The problem at this site on SecB, a protein-export chaperone from Rhodospirillales, was how to cover an oily surface with polar groups along its edges. Valines, leucines and an isoleucine from strands and helices lay beside a proline-rich loop, while arginine, lysine, glutamate and glutamine side chains needed either a partner or access to water. The binder was a 65-residue minibinder that met the site with two helices. All structures and binding outcomes here were predicted by computation, and none was measured in an assay.

Target sequence: MAEENKAGTAGSDQNQAQNQGEAGPALVVLHQFLKDFSFENPLGADTPQGMTEAPTGMIRVDVKVKPLTPPDIEVTLFLSVDAKIGEKSVYLVECEYSGSFRLGRVPQEHVLPLVMIEAPRLLFPFARQFISNAVQAGGFPPLLINPIDFVALYRDKREELLKQAEAQKAAQGAATIGNA

Starting binder: MSREERRRLRRLAEMYAERYYRARDMYEAIEASGDDSEASREAIEELEKMMNILFMLMIMANLLQ

A model of the two together, with the target as the first chain:
């Protein structure tokens, strides 16, 4: 019986669904803000009028996480669109949209899904609207980015971080041998 | 490369999380006690520093998994 962590009234763990004061939300949005934004129209005045072919966009997505004063974190969603007709870029747009979040008391295995999947998912609609507005202001049909699979994004980022760690470890080993 | 290194990172993340929540529980217990002695203020200061470090390590270990 694990009673050492209760001081006075034990907020019973078995009744967490009914105790709204004790079972706070797993993730609370504290503040949201546009961190950085750019839009470029390389063609300028040469942009075709009455363009009927929709541009094909290459979309890049990244998520960065920065611990703040506990239990708070900053999550930044990066979106980039390089829109082309054929091989020619017709606009480039980049958005960094951030939020500060309060992480509730959760099992350790829930931390990563909350931070890398749920938080960016909450930020995404706002970021895509900034992009849509800028594309329209650039004289193009509005671009509304389809929902992003943040689960897949997280898996790809984790694999890349592991590869970087392996490469750095190998380079450090090679440098040590070379210095001997 | 390895699956072994990923398992180590997972165990580290679990360890940092456990220590973070233990420190947080102690911090909250002192605050709830209402004790404002010099010893309690010093303990709160040390717990805050420890919580900051453990929280950062917990997040970083999770991101690398």
């Amino acid at each position: 019986m694990a009673e050492e962590n209760k001081a006075g009234t034990a907020g019973s763990d078995q009744n967490q669904a009914q105790n709204q004061g004790e079972a706070g939300p797993a993730l609370v949005v504290l503040h949201q803000f546009l961190k950085d934004f750019s839009f470029e129209n390389p063609l300028g005045a040469d942009t075709p009028q009455g363009m009927t072919e929709a541009p094909t966009g290459m979309i890049r997505v990244d998520v960065k996480v920065k611990p703040l004063t506990p239990p708070d974190i900053e999550v930044t969603l990066f979106l980039s669109v390089d829109a082309k007709i054929g091989e020619k870029s017709v606009y480039l747009v980049e958005c960094e949209y951030s939020g500060s979040f309060r992480l509730g008391r959760v099992p350790q295995e829930h931390v990563l899904p909350l931070v890398m999947i749920e938080a960016p998912r909450l930020l995404f609609p706002f970021a895509r609207q900034f992009i849509s507005n800028a594309v329209q202001a650039g004289g193009f049909p509005p671009l509304l980015i389809n929902p992003i699979d943040f689960v897949a994004l997280y898996r790809d980022k984790r694999e890349e971080l592991l590869k970087q760690a392996e490469a750095q470890k190998a380079a450090q080993g090679a440098a040590t041998i070379g210095n001997a | 490369m390895s699956r072994e290194e990923r398992r180590r990172l997972r165990r580290l993340a679990e360890m940092y999380a456990e220590r973070y929540y233990r420190a947080r529980d102690m911090y909250e217990a002192i605050e709830a006690s209402g004790d404002d002695s010099e010893a309690s203020r010093e303990a709160i200061e040390e717990l805050e520093k420890m919580m900051n470090i453990l929280f950062m390590l917990m997040i970083m270990a999770n991101l690398l998994q």

In the starting model, the binder's second helix laid Phe55, Met56 and Ile59 against SecB's Pro67, and its C-terminal end reached the target's Arg158 and Leu161. The first helix contributed salt bridges from Asp25 to SecB's Arg105 and from Glu5 to SecB's Lys169. A script chose the replacements, always applying them to the running best.

## Variant 1: N62R

With N62R, predicted binding deteriorated versus the starting design. The binder's Asn62 had donated or accepted a hydrogen bond at SecB's Gln108 while resting against Val111. With arginine, the complex could not be modelled reliably. The longer, charged side chain may not have fitted this arrangement of the helices, and the starting design remained the running best.

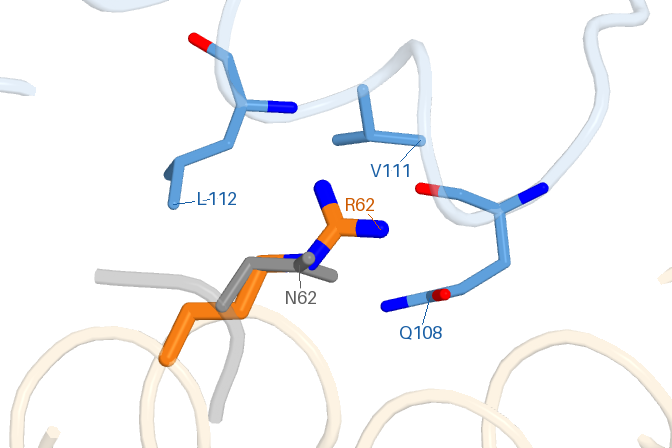
N62R, overlaid on the earlier design's pose near SecB's Gln108, Val111 and Leu112, with the old side chain gray, the new one orange and target residues blue. Here and below, any dashes link polar atoms that lie close in one sampled model; the text goes by what most predictions agree on, which may be fewer bonds.

## Variant 2: I53R

What I53R did to predicted binding was weaken it. The binder's Ile53 had no consistent contact with SecB, yet the variant had no dependable binding geometry. The contacts did not explain this, and isoleucine stayed.

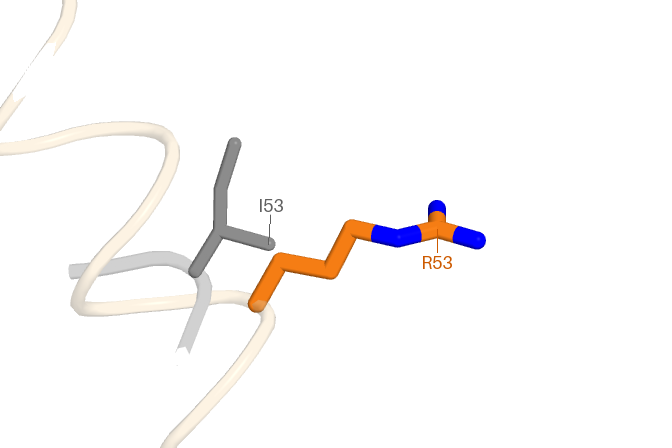
I53R, with no target residue close enough to be drawn.

## Variant 3: A17S, F55I

A17S and F55I together were expected to leave binding about as it was. The binder's Phe55 had spread its ring across SecB's Pro67, Pro70, Pro71, Asp72 and Ile73, whereas the smaller isoleucine only grazed Leu103 and Val111. Ser17 sat more firmly against the target's Gln108 than alanine had.

The binder also shifted. Its Arg24 gained contacts with SecB's Pro71 and Arg105 and a hydrogen bond to the Leu103 backbone, while its Tyr20, Ile59 and Asn62 lost their respective contacts with the target's Pro70, Pro67 and Val111. Gains and losses apparently cancelled, and neither replacement was kept.

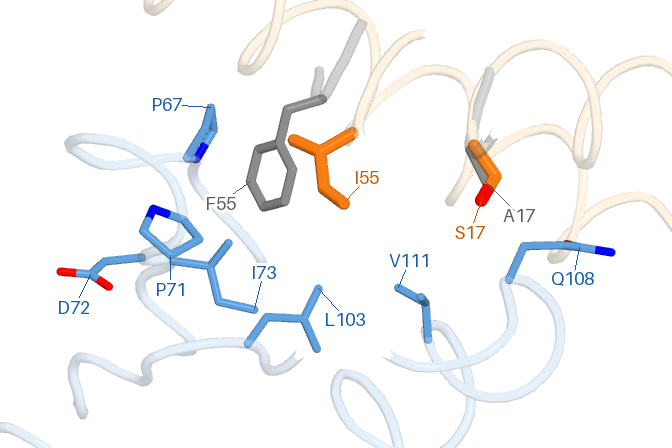
F55I and A17S, with target residues including Pro67, Ile73, Leu103, Gln108 and Val111.

## Variant 4: R24L, I59M, N62R, Q65M

With R24L, I59M, N62R and Q65M, predicted binding improved over the running best. The binder moved, and Met59 reached SecB's Val65, Leu112 and Val115, where isoleucine had touched Pro67. A flexible, unbranched side chain plausibly suited that hydrophobic patch. Arg62 preserved the hydrogen bond to the target's Gln108 and lay along Gln108, Glu109 and Leu112.

Leu24 settled against SecB's Arg105, which the old arginine had only brushed, removing a positive charge from beside another. The binder's Met65 kept the backbone hydrogen bond to the target's Arg158. Elsewhere, its Glu28 gained a salt bridge to Arg105, and its Glu48 and Met51 met SecB's Pro70 as Asn52 and Phe55 left it.

No single replacement could take the credit. Since N62R alone had been unfavorable, arginine probably needed its new neighbors or the altered pose. All four were carried forward.

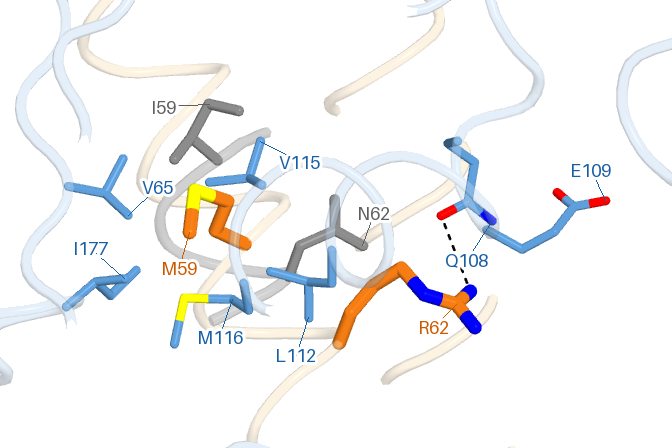
N62R and I59M, with target residues including Val65, Gln108, Glu109, Leu112 and Val115.

## Variant 5: A13T, E28D, M56Q, L63K

What A13T, E28D, M56Q and L63K did to predicted binding was weaken it severely. No reliable complex emerged. The binder's Leu63 had been lodged among SecB's Leu112, Tyr154 and Leu161, so lysine would have brought a charge into hydrophobic surroundings near Arg158. Glutamine would have made the binder's Met56 contact with the target's Pro67 more polar, and aspartate would have shortened the reach to Arg105. Ala13 had only skimmed SecB's Gln108. The causes could not be separated, and the set was dropped.

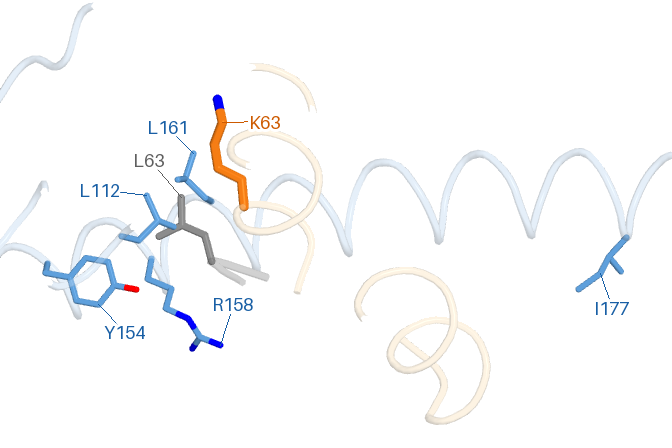
L63K, with target residues including Leu112, Tyr154, Arg158 and Leu161.

## Variant 6: F55Y, R62L

F55Y and R62L were expected to weaken binding. The binder's Tyr55 retained phenylalanine's contacts with SecB's Ile73 and Leu103 but lost Val111. Leu62 kept only the target's Leu112, giving up Glu109 and the hydrogen bond to Gln108.

A new backbone-mediated hydrogen bond linked the binder's Glu14 with Gln108, but its Ala17, Leu24 and Met59 lost contact with SecB's Gln108, Arg105 and Val65, respectively. Adding a hydroxyl at a nonpolar spot and removing a polar group at a polar one could each have been costly. Neither replacement was kept.

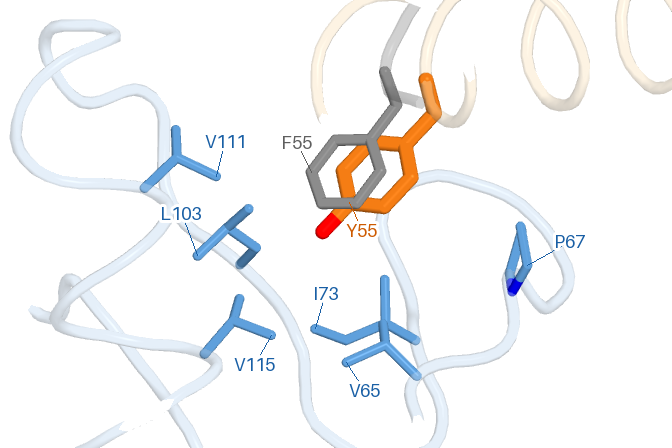
F55Y, with target residues including Ile73, Leu103 and Val111.

## Variant 7: E14Q, M59K, L63A, L64I

With E14Q, M59K, L63A and L64I, predicted binding deteriorated sharply, and the binder's placement became uncertain. Lysine put a charge where Met59 had met SecB's Val65, Leu112 and Val115, while alanine removed most of the side chain that had reached the target's Tyr154 and Leu161. These seemed likelier causes than reshaping the binder's Leu64, beside SecB's Leu161 and Leu162, or neutralizing its peripheral Glu14. None was isolated, and all were discarded.

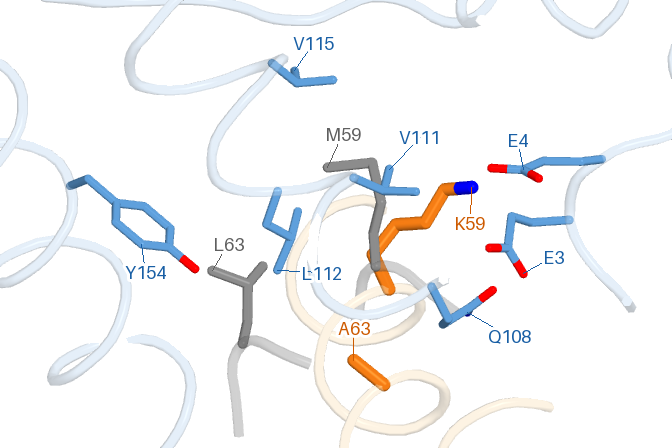
M59K and L63A, with target residues including Val111, Leu112, Val115 and Tyr154.

## Variant 8: M51Y

What M51Y did to predicted binding was weaken it greatly. The binder's Met51 had rested against SecB's Pro70, and with tyrosine no credible pose was found. Aromatic rings often stack well on proline, but here a broad, rigid ring may not have fitted where methionine could bend. Methionine stayed.

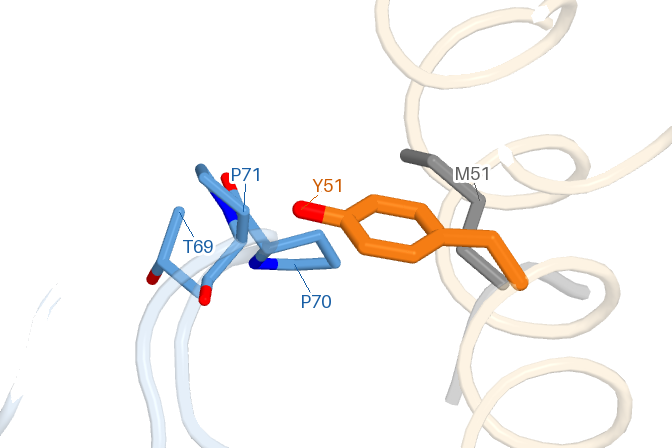
M51Y, overlaid on the earlier design's pose beside SecB's Thr69, Pro70 and Pro71.

## Variant 9: E48I, N52V, R62Y, M65S

E48I, N52V, R62Y and M65S were expected to weaken binding considerably. The binder's Glu48 and Asn52 had touched SecB's Pro70 and Pro67, respectively, and both became beta-branched residues, which tend to sit poorly in helices. Tyrosine might not have reproduced Arg62's hydrogen bond to the target's Gln108, whereas serine could in principle have kept the backbone bond to Arg158. Without a trustworthy model these remained guesses, and the running best was unchanged.

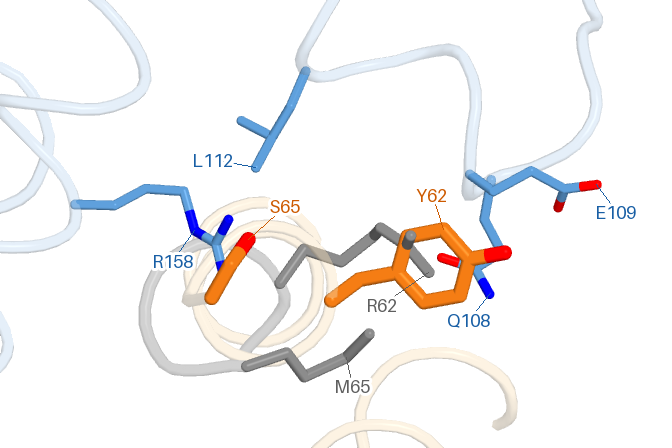
R62Y and M65S, overlaid on the earlier design's pose near SecB's Gln108, Glu109, Leu112 and Arg158.

## Variant 10: A43E, E48N

With A43E and E48N, predicted binding improved over the running best. Neither residue tried at binder position 43 made a lasting contact with SecB. Asn48 touched the target's Pro70, as glutamate had, and the binder's Leu24 gained a contact with Pro71. A shorter, neutral side chain may have sat more comfortably against the proline, although the contacts changed little and the two effects were not separated. Both replacements were carried forward.

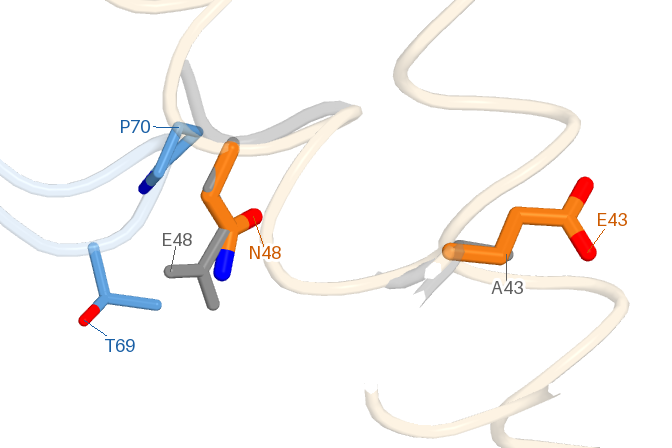
E48N and A43E, with SecB's Thr69 and Pro70.

## Variant 11: L63M

What L63M did to predicted binding was strengthen it. The binder's Met63 kept leucine's contacts with SecB's Leu112, Tyr154, Arg158 and Leu161, along with the backbone hydrogen bond to Arg158, and it also reached Lys157. The longer nonpolar side chain probably filled this recess more completely. That reading agreed with the poor predictions for variants carrying lysine or alanine here. Met63 joined the running best.

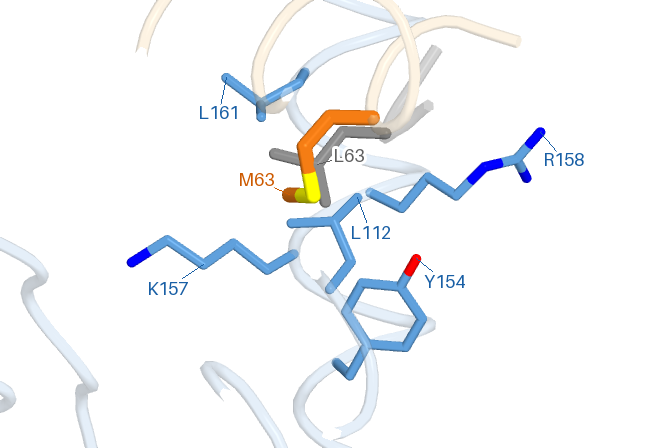
L63M among SecB's Leu112, Tyr154, Lys157, Arg158 and Leu161.

## Variant 12: M51Y

M51Y, now in the updated binder, was expected to weaken binding markedly. Met51 had still been touching SecB's Pro70, and tyrosine again left the complex poorly defined. The intervening changes, including nearby Asn48, had apparently not made the ring acceptable, so it was rejected.

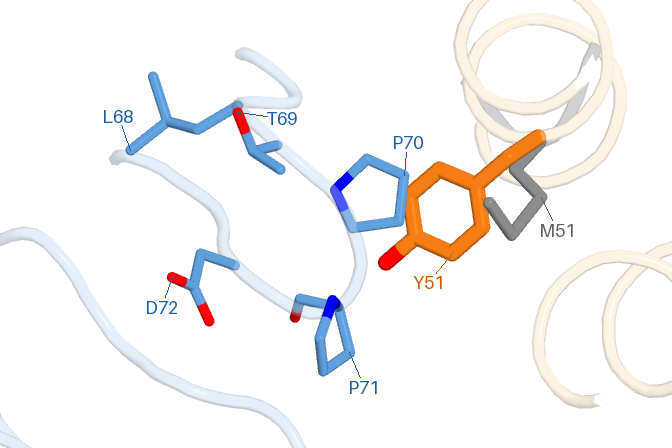
M51Y, overlaid on the earlier design's pose beside SecB's Leu68 through Asp72.

## Variant 13: Y27K

With Y27K, predicted binding improved over the running best. The binder's Tyr27 had made only glancing contact with SecB's Thr69 and Pro70, whereas lysine formed a hydrogen bond to the Pro70 backbone. Proline has no backbone NH, but its carbonyl can accept a bond from an amino group. Trading a loosely placed ring for that specific interaction probably explained the gain, and Lys27 was kept.

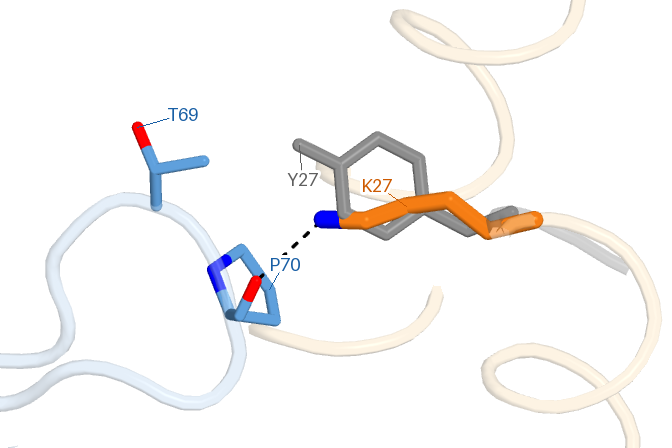
Y27K beside SecB's Thr69 and Pro70.

## Variant 14: M50I, M51Y

What M50I and M51Y did to predicted binding was weaken it drastically, leaving no convincing pose. The binder's Met50 had made no regular contact with SecB, while Met51 had lain against the target's Pro70. Tyrosine alone had already produced this result, so little could be learned about isoleucine except that it offered no rescue. Both methionines stayed.

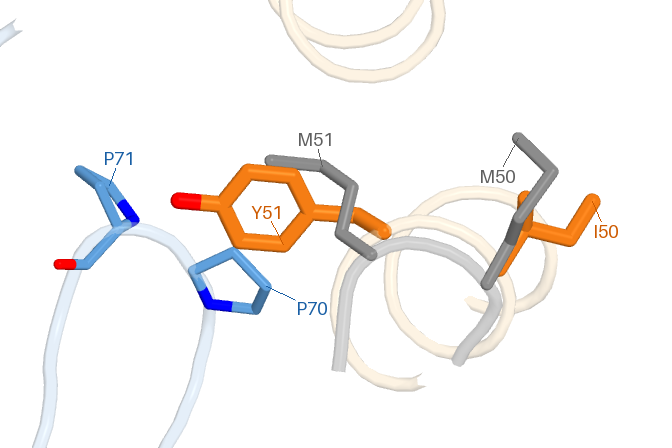
M51Y and M50I, overlaid on the earlier design's pose near SecB's Pro70 and Pro71.

## Variant 15: E14R

E14R was expected to leave binding essentially as it was. Glutamate and arginine at this binder position both merely brushed SecB's Gln108. Tolerance of a full charge reversal suggested that the side chain contributed little to the interface. The running best kept Glu14.

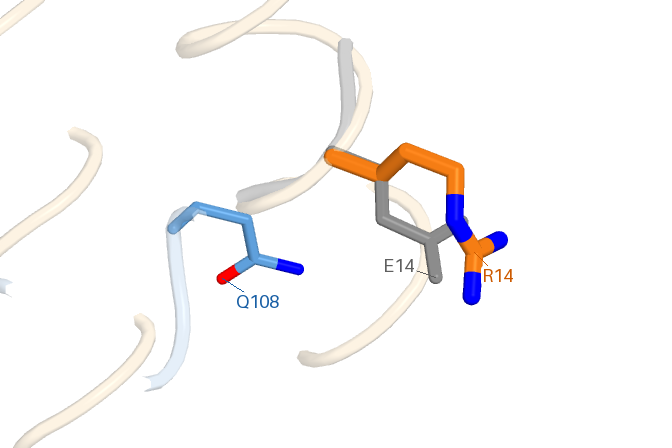
E14R near SecB's Gln108.

## Variant 16: M51Y

With M51Y alone, this time alongside Lys27, predicted binding deteriorated steeply. Once more, replacing the methionine that touched SecB's Pro70 left no dependable complex. The same result across several backgrounds pointed to a persistent problem with tyrosine at this position, perhaps its shape, and Met51 was retained.

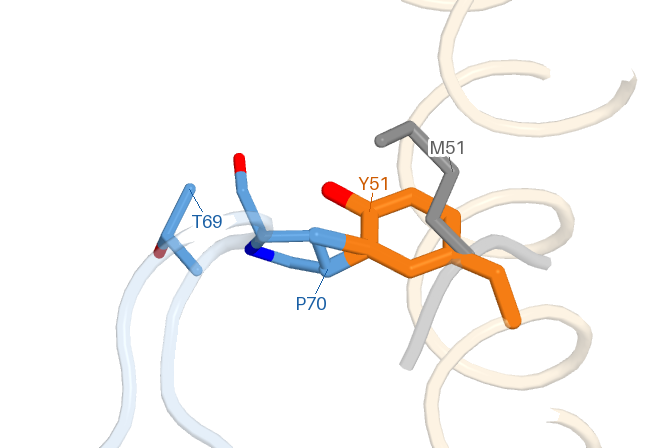
M51Y beside SecB's Thr69 and Pro70.

## Variant 17: I53R

What I53R did to predicted binding in this background was leave it about the same. Neither isoleucine nor arginine at binder position 53 engaged SecB consistently. The same replacement had been unfavorable in the starting design, so the later interface may have been more tolerant of changes outside it. It was not carried forward.

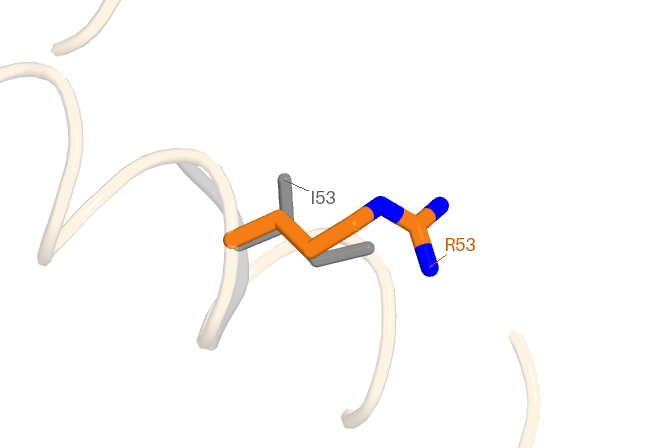
I53R, with no target residue near enough to appear.

## Variant 18: Y20E, K27R, E28D, R62Q

Y20E, K27R, E28D and R62Q were expected to weaken binding substantially. The binder's Tyr20 had covered SecB's Pro70, Lys27 had bonded to that proline's backbone, Glu28 had paired with the target's Arg105, and Arg62 had bonded to Gln108. The variant could not be placed reliably. Three of the replacements looked conservative, but each altered the reach or geometry of a polar contact, and the fourth exchanged a ring for a charge. Their shares of the loss were unknown, and none was kept.

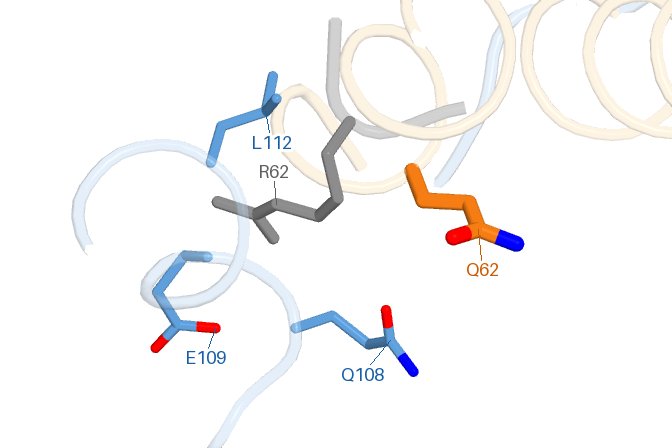
R62Q, with SecB's Gln108, Glu109 and Leu112.

## The resulting design

The overall best was variant 13, carrying R24L, Y27K, A43E, E48N, I59M, N62R, L63M and Q65M. It was predicted to bind far better than the starting design, and its interface was modelled with confidence.

Final binder: MSREERRRLRRLAEMYAERYYRALDMKEAIEASGDDSEASREEIEELNKMMNILFMLMMMARMLM

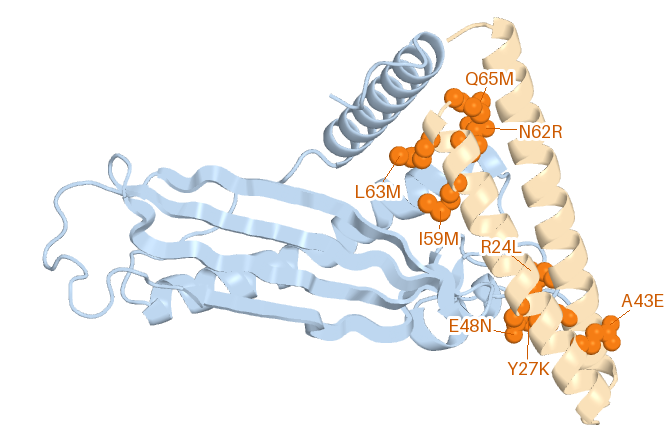
The whole final complex, with SecB pale blue, the binder pale orange and the side chains that differ from the start shown as orange spheres.

## What the predictions favored

The predictions favored a hydrophobic face on the binder's second helix. Phe55 met SecB's Ile73, Leu103 and Val111, Met59 met Val65 and Leu112, and Met63 reached from Leu112 to Tyr154 and Leu161. The binder's Met56, Met58 and Leu64 extended that face. The clearest evidence was at position 63, where methionine on its own outperformed leucine.

Around SecB's proline-rich loop, the models favored close contacts from the binder's Tyr20, Asn48 and Met51, with backbone hydrogen bonds accepted or shared by the target's Pro70 and Leu68, partnered by Lys27 and Asn52, respectively. The target's Arg105 was flanked by the binder's Tyr21 and Leu24 and paired with its Asp25 and Glu28. The binder's Arg62 suited SecB's Gln108, though only after the accompanying replacements and shift. At the ends, the binder's Glu5 paired with the target's Lys169, and the backbone of its Met65 bonded to Arg158.

The firmest thing to avoid was tyrosine at binder position 51. The predictions also argued against lysine at 59 or 63, alanine at 63, and shorter side chains at 28 or 62, although those replacements were only tried in combinations. Positions 14 and 53 accepted arginine in the best design, with no predicted benefit.